Reshaping a nanobody against a YlxR domain-containing protein

The surface this nanobody covers is a patchwork of strands, loops and helices, where hydrophobic side chains lie among charged ones. It belongs to a YlxR domain-containing protein from Bowdeniella nasicola. All structures here are computed, and the effect of each replacement is inferred from them rather than measured.

Target sequence: MSDVVHVPERTCVGCRTRAPRDQLIRFVLREGRACYDPQAAASGRGAWLHPDETCRQAALRNRGMSRAFRTQVLAIDEITQ

Starting binder: DVQLVESGGGLVHPGGSLRLSCAASGRTSSILVVGWFRQAPGKDREFVAAIIVLPGITYYADSVQGRFTISRDNDKNSVYLQMNSLKPEDTAVYYCAAQSTIFVYRKDKAYKYWGRGTQVTVSS

Predicted complex (target, then binder):
């Protein structure tokens, strides 16, 4: 039986399943928008999402970002600035 | 703008291996997803694999899962597709594609930048 490297799990706001954090991308809230945090290091509450079209659409339909940030989220940014 | 150049295609026997490379040049800092698509004669172009360049998350079509590995060279703006256990049905032109949005799309219409393709032929 081999040892398994533990990776913290997070719940994807799209599909609502737990996944290892290294399979998800992190967003932070800025000016009413969910903004991609590529370093996963920005301060504040984070929301985690599988970076595929299915989970992106699910998060929009289920208001997953608004739920995660406890306020209305107007958009999910698809690019970095 | 961004230019993509594929290389590494060729002729190989069934069960063999090939490694494709996709070299990116130009405004490469804006690229967030690199994918591989393939097109066999008379068929639609289909998704093969993709990588989110940071943090390196990978996705595969079911037909290649476990046989193909997509990877990235952080220092050289290159993405690779290692193709093992090749089968005749893998015969196709393989295209590298890229986009500046963070989400992986399995439809070719979502990708802005394309290479010219490299032929892979798996035959006895």
């Amino acid at each position: 039986m081999s040892d398994v490297v533990h990776v913290p799990e997070r719940t994807c706001v799209g599909c609502r399943t737990r996944a290892p954090r290294d399979q998800l991308i992190r967003f932070v809230l800025r000016e009413g928008r969910a903004c991609y945090d590529p370093q996963a290091a920005a301060s504040g509450r984070g929301a985690w999402l599988h970076p595929d079209e299915t989970c992106r659409q699910a998060a929009l339909r289920n208001r997953g970002m608004s739920r995660a940030f406890r306020t209305q989220v107007l958009a999910i940014d698809e690019i970095t600035q | 703008d961004v230019q993509l150049v594929e290389s590494g295609g060729g002729l190989v026997h069934p069960g063999g291996s090939l490694r494709l490379s996709c070299a990116a040049s130009g405004r490469t800092s804006s690229i967030l997803v690199v994918g591989w698509f393939r097109q066999a004669p008379g068929k639609d172009r289909e998704f093969v694999a993709a990588i989110i360049v940071l943090p390196g998350i990978t996705y595969y079509a079911d037909s290649v899962q476990g046989r193909f590995t997509i990877s990235r060279d952080n220092d050289k703006n290159s993405v690779y597709l290692q193709m093992n256990s090749l089968k005749p049905e893998d015969t196709a032109v393989y295209y590298c594609a890229a986009q500046s949005t963070i989400f992986v799309y399995r439809k070719d219409k979502a990708y802005k930048y394309w290479g010219r393709g490299t032929q892979v032929t798996v035959s006895s």

Numbering runs sequentially along each chain, not by an antibody scheme. The binder's CDR2 loop meets the target through I52, L54, I57 and Y59, and its CDR3 loop through T101 to Y105. Every replacement is in the binder, and each step begins from the parent, the best design so far.

Do L54->E and F103->D reduce the binder's affinity? Yes, the predicted drop is large, and no reliable pose emerges. In the parent, L54 rests on target P38 and hydrogen-bonds through its backbone to target Y36. F103 lies against target F27, L49, P51, D52, R56, I76 and E78. A carboxylate probably suits that partly oily, partly acidic hollow poorly, though either replacement could be responsible.

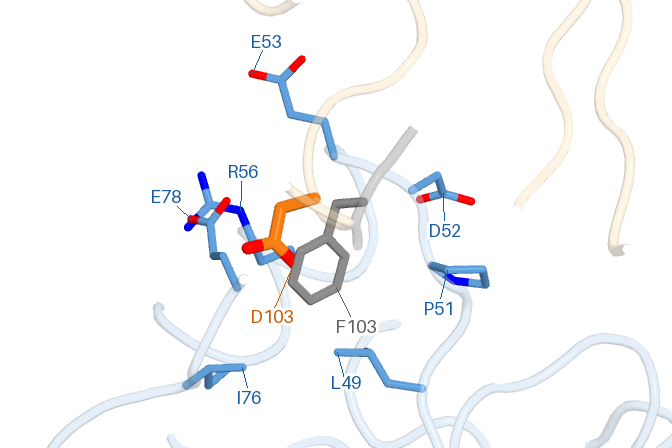
F103->D, laid onto the parent's pose near target L49, P51, R56 and I76, with the old side chain gray, the new one orange and target residues blue. These views use one predicted model apiece and draw its polar contacts as dashes; the discussion ignores those that don't recur across predictions.

Is it true that I57->E with Y59->F would impair recognition? True: modelled recognition suffers badly, and the binder has no dependable placement. I57 normally covers target Q23, L24 and P51, while Y59 leans on target P51 and D52 and hydrogen-bonds to the latter. The pair removes that hydroxyl and brings negative charge near target D22 and D52.

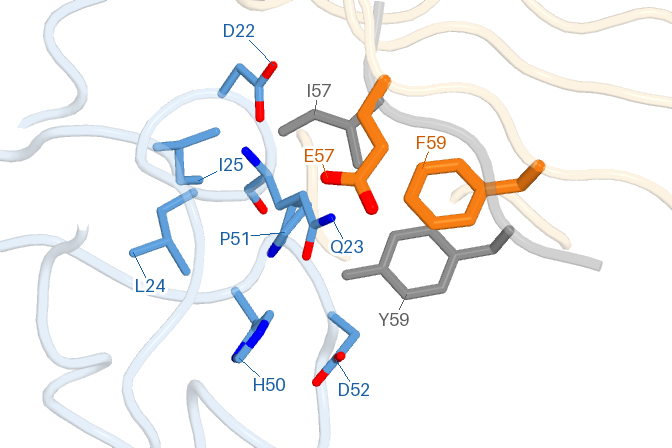
I57->E and Y59->F with target D22, Q23, L24, P51 and D52.

Would Y59->F with S100->D be worth keeping? No, predicted binding declines. F59 still sits against target P51 and D52 but cannot make the hydrogen bond. Position 100 only grazes target E78 and I79 either way, though aspartate may be repelled by the glutamate.

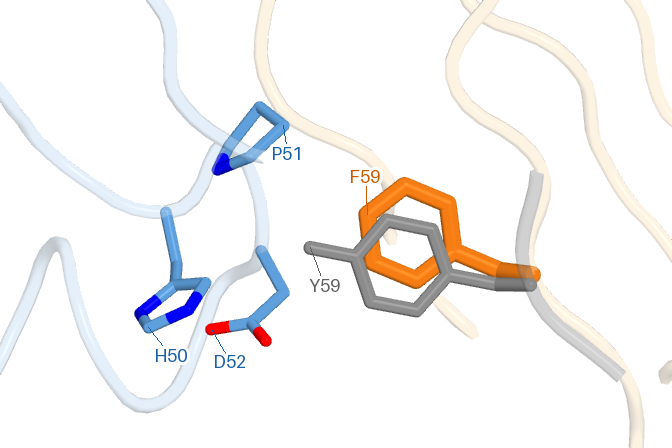
Y59->F beside target H50, P51 and D52.

Do F103->L and Y105->L leave binding unchanged? No, computed binding falls steeply, with no trustworthy pose. The parent's Y105 rests on target E53 and hydrogen-bonds to target R56 and E78. Leucine cannot supply those bonds, and at 103 it offers less surface than the ring.

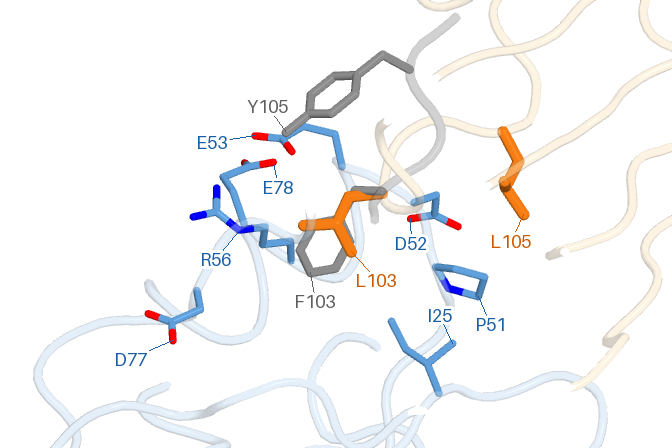
F103->L and Y105->L among target P51, D52, E53, R56 and E78.

Do Y59->F and Y105->F make a better binder? No, a much worse one in the prediction. Both tyrosines lose their hydrogen bonds, leaving F59 on target P51 and F105 just brushing it. The backbone pairing of binder I102 with target E78, and of binder V104 with target P51, is also disturbed, which suggests that CDR3 shifts.

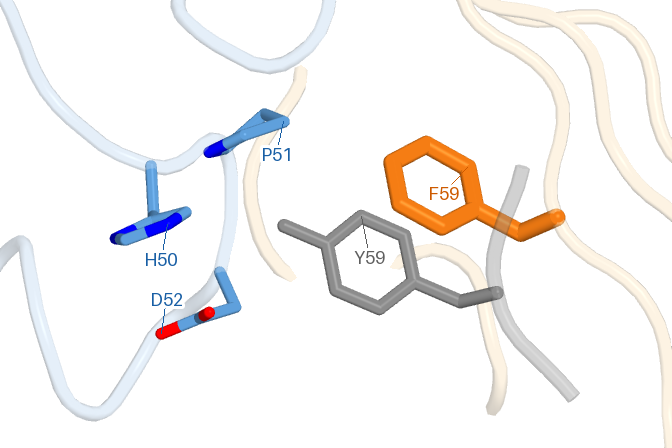
Y59->F with target H50, P51 and D52.

Do P55->R and T101->S compromise binding? Yes, severely in the model, which cannot settle on a pose. P55, in CDR2, only skims target I25 and Y36, while T101 lies against target E78 and I79. Arginine may crowd its site, and serine gives up a methyl group, but their effects cannot be separated.

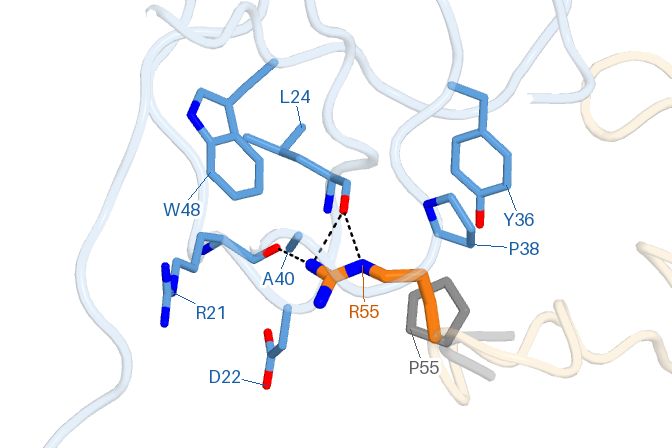
P55->R near target D22, L24, Y36 and P38.

Does Q99->R reduce affinity? No, it is predicted to raise it. Q99, in CDR3, has no lasting target contact, and R99 only just reaches target E78, while binder Y105 loses its hydrogen bond to that residue. The contacts do not explain the gain, but attraction to an acidic patch is plausible. This design becomes the parent.

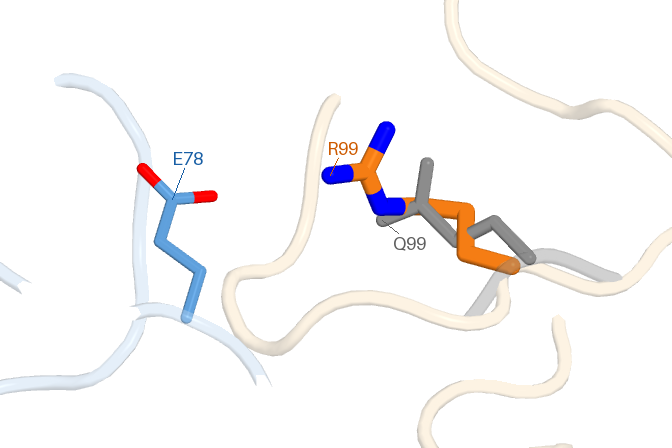
Q99->R beside target E78.

Would L54->Y with F103->L impair recognition? Yes, predicted recognition deteriorates sharply, and no convincing pose remains. Tyrosine adds bulk where leucine meets target Y36 and P38, while leucine at 103 takes the ring out of its hollow. Either could unseat the binder.

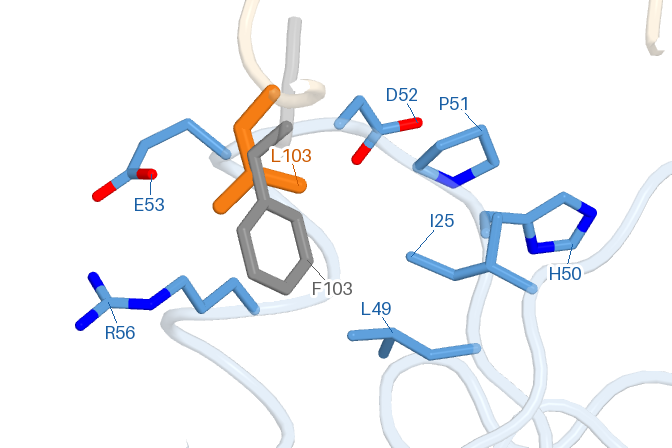
F103->L amid target I25, L49, P51 and R56.

Would F103->S be worth adopting? No, computed binding declines drastically, and the placement becomes uncertain. This replacement comes alone, so the loss belongs to position 103. Serine is presumably too small and polar to cover target F27, L49 and P51 as phenylalanine does.

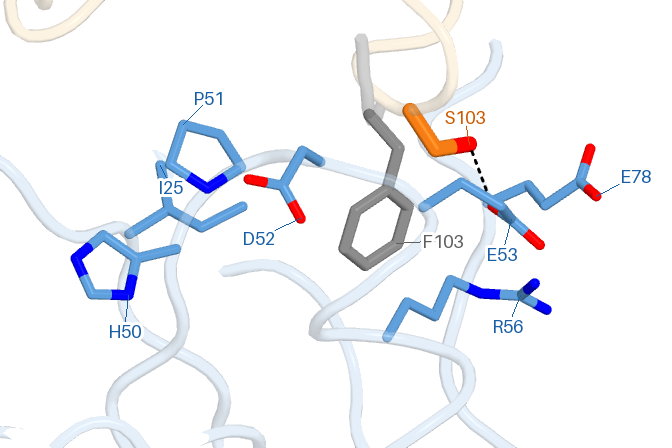
F103->S near target P51, D52, R56 and E78.

Do I52->V and P55->A leave binding unchanged? No, predicted binding goes up. V52 keeps the contact with target P51, and A55 touches target I25 more lightly than proline does in this parent. Binder I57 gains target D22, while binder L54 loses its backbone bond to target Y36. Smaller residues may let CDR2 settle differently. Both join R99 in the new parent.

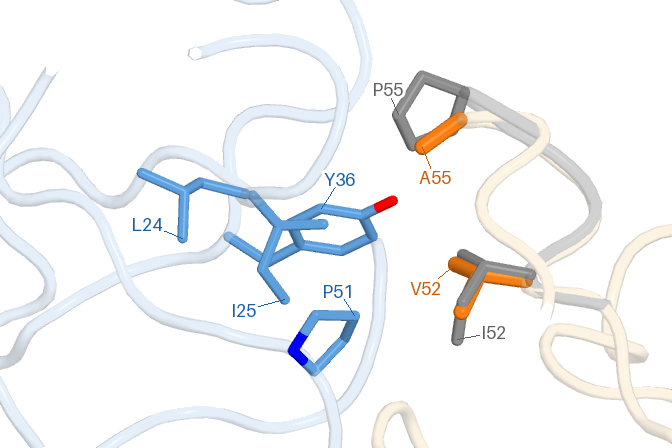
I52->V and P55->A with target L24, I25, Y36 and P51.

Do I102->L and F103->S make a better binder? No, the modelled binder is far worse and lacks a credible pose. I102 normally fits against target I25, Y36 and E78, pairing backbones with E78. Since F103->S is already so damaging alone, this step says little about leucine.

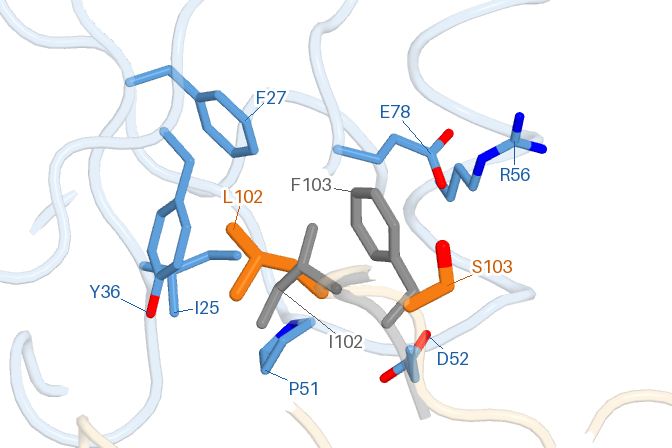
I102->L and F103->S, laid onto the parent's pose near target I25, F27, Y36, P51 and E78.

Do Y59->F and Y105->R compromise binding? No, predicted binding stays about level. F59 again loses the hydrogen bond to target D52, and R105 rests on target E53 as tyrosine does. Binder R106 gains a salt bridge to target D52, perhaps making up the loss. The parent stays as it is.

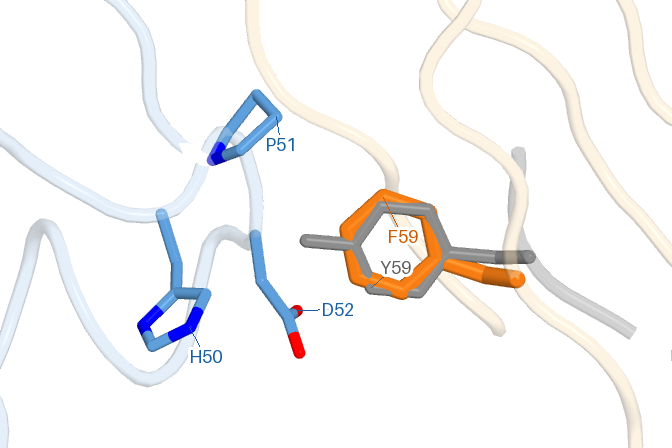
Y59->F next to target H50, P51 and D52.

Do Y59->G and T101->H reduce affinity? Yes, greatly, according to the prediction. Glycine gives up both the packing on target P51 and the bond to target D52. H101 keeps target E78 and adds target I79, but binder I57 leaves target D22. The missing tyrosine is a likely cause, although histidine may contribute.

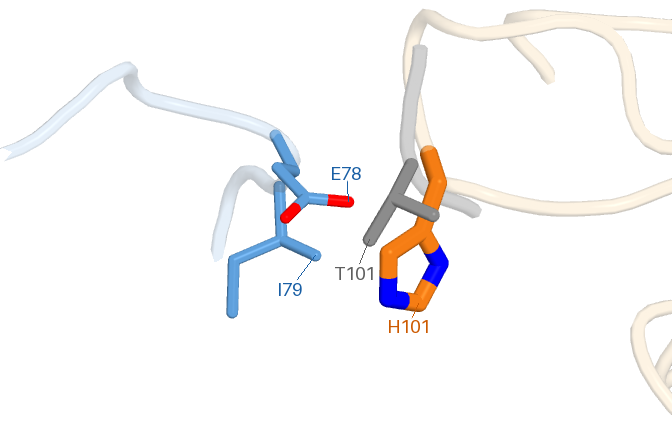
T101->H against target E78 and I79.

Is it true that I57->Q with Y59->L would impair recognition? True, modelled recognition weakens. Q57 trades target D22 for I25 and hydrogen-bonds to the backbone of target L24. L59 keeps tyrosine's packing without its bond to target D52, which binder R106 again reaches with a salt bridge. New polar contacts evidently need not bring a net gain.

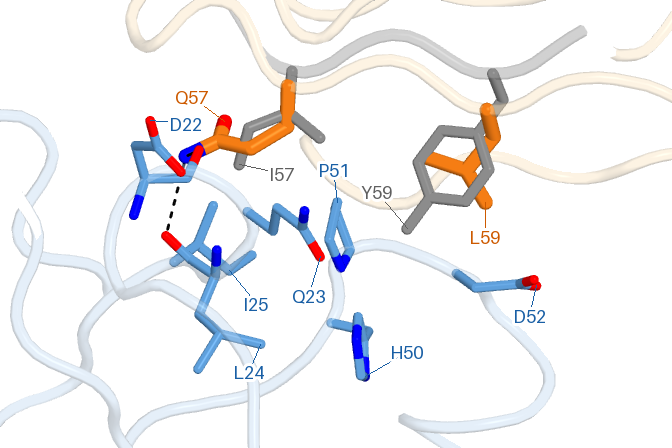
I57->Q and Y59->L with target D22, L24, I25, P51 and D52.

Would F103->L be worth keeping by itself? No, predicted binding falls a long way. Leucine holds target P51 and R56 and picks up I79, but loses target F27, L49, D52 and E78. Binder L32 also leaves target I79 and T80. Hydrophobicity alone seems insufficient: the hollow apparently needs the ring's reach.

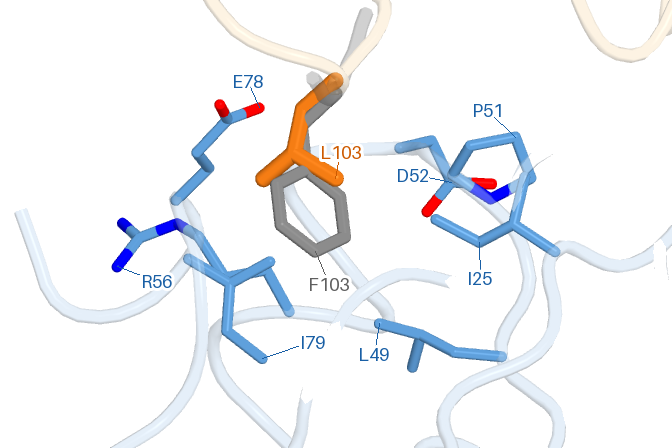
F103->L among target L49, P51, R56, E78 and I79.

Do F103->I and Y105->F leave binding unchanged? No, computed binding goes down. Like leucine, isoleucine misses target F27, L49 and E78, though it retains target D52. F105 keeps target E53 and adds R56. Either difference might explain why the decline is milder than with leucine alone.

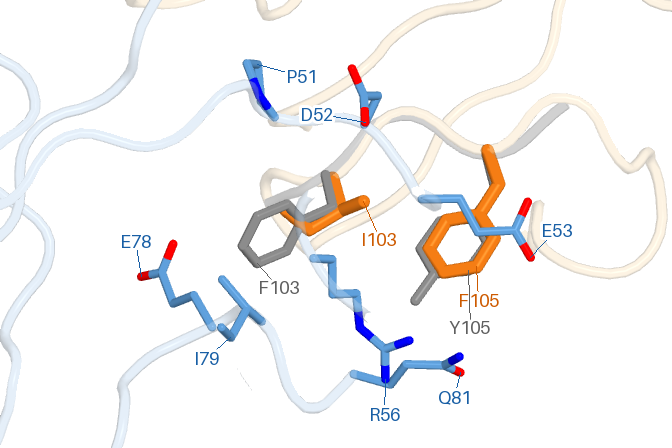
F103->I and Y105->F with target P51, D52, E53, R56 and I79.

Do V52->Q and Y105->S make a better binder? Yes, the prediction improves. Q52 stays on target P51 and adds a hydrogen bond to target Y36, and binder L54 moves from target P38 to Y36. S105 scarcely reaches target E53, which now forms a salt bridge with binder R99. Removing the ring may make room for the arginine, though neither replacement is tested alone. Both pass into the new parent.

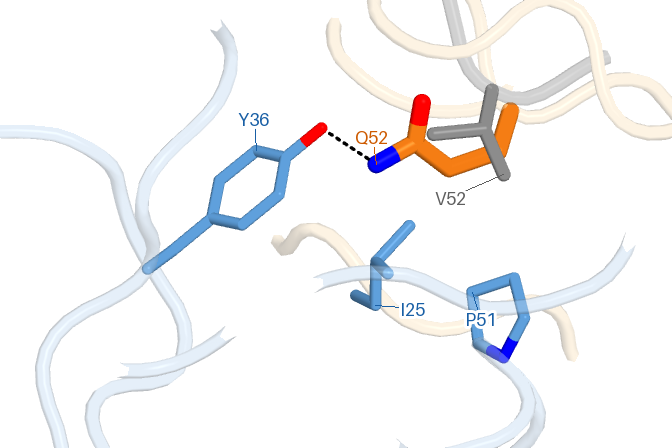
V52->Q beside target I25, Y36 and P51.

Do A55->I and I102->L compromise binding? Yes, predicted binding is weaker. I55 presses on target I25 and P51, where alanine makes only glancing contact, and binder Q52 loses its bond to target Y36. L102 lets go of target F27 and I79 and loosens the backbone pairing with target E78. Crowding in CDR2 or altered branching in CDR3 could be the reason, and the parent stands.

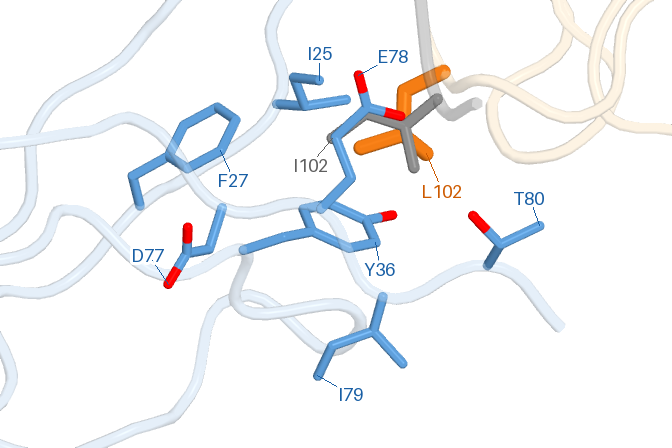
I102->L among target I25, F27, Y36, E78 and I79.

The best design overall carries I52->Q, P55->A, Q99->R and Y105->S. Its interface is modelled with confidence, and it is predicted to bind far better than the starting binder.

Final binder: DVQLVESGGGLVHPGGSLRLSCAASGRTSSILVVGWFRQAPGKDREFVAAIQVLAGITYYADSVQGRFTISRDNDKNSVYLQMNSLKPEDTAVYYCAARSTIFVSRKDKAYKYWGRGTQVTVSS

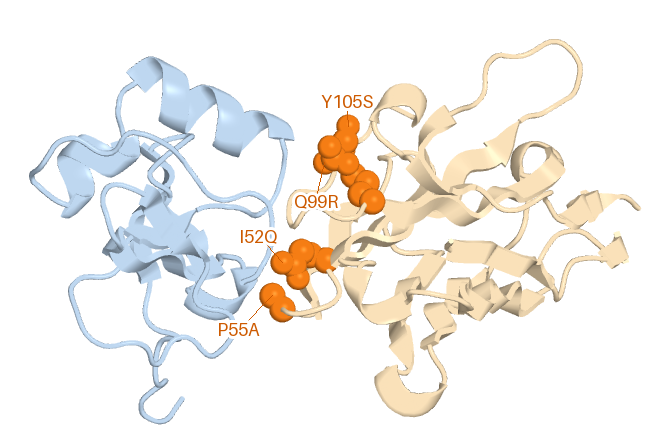
The final complex, with the target pale blue, the binder pale orange and the side chains that differ from the start as orange spheres.

For this target, the predictions favor a hydrophobic CDR3 anchor. The clearest need is phenylalanine at binder 103, reaching target F27, L49 and P51. Beside it, I102 covers target I25, F27 and Y36, and the backbones of I102 and V104 pair with target E78, P51 and E53. Arginine at binder 99 suits the acidic rim, where it can meet target E53 in a design with a small residue at 105.

In CDR2, the favored combination is glutamine at 52 bonding to target Y36, hydrophobic residues at 54 and 57, a small one at 55, and tyrosine at 59 bonding to target D52. Above all, the predictions argue against shrinking F103. With less certainty, since these replacements come in pairs, they also discourage added acidic residues, bulk at 55, and losing the Y59 hydroxyl without compensation.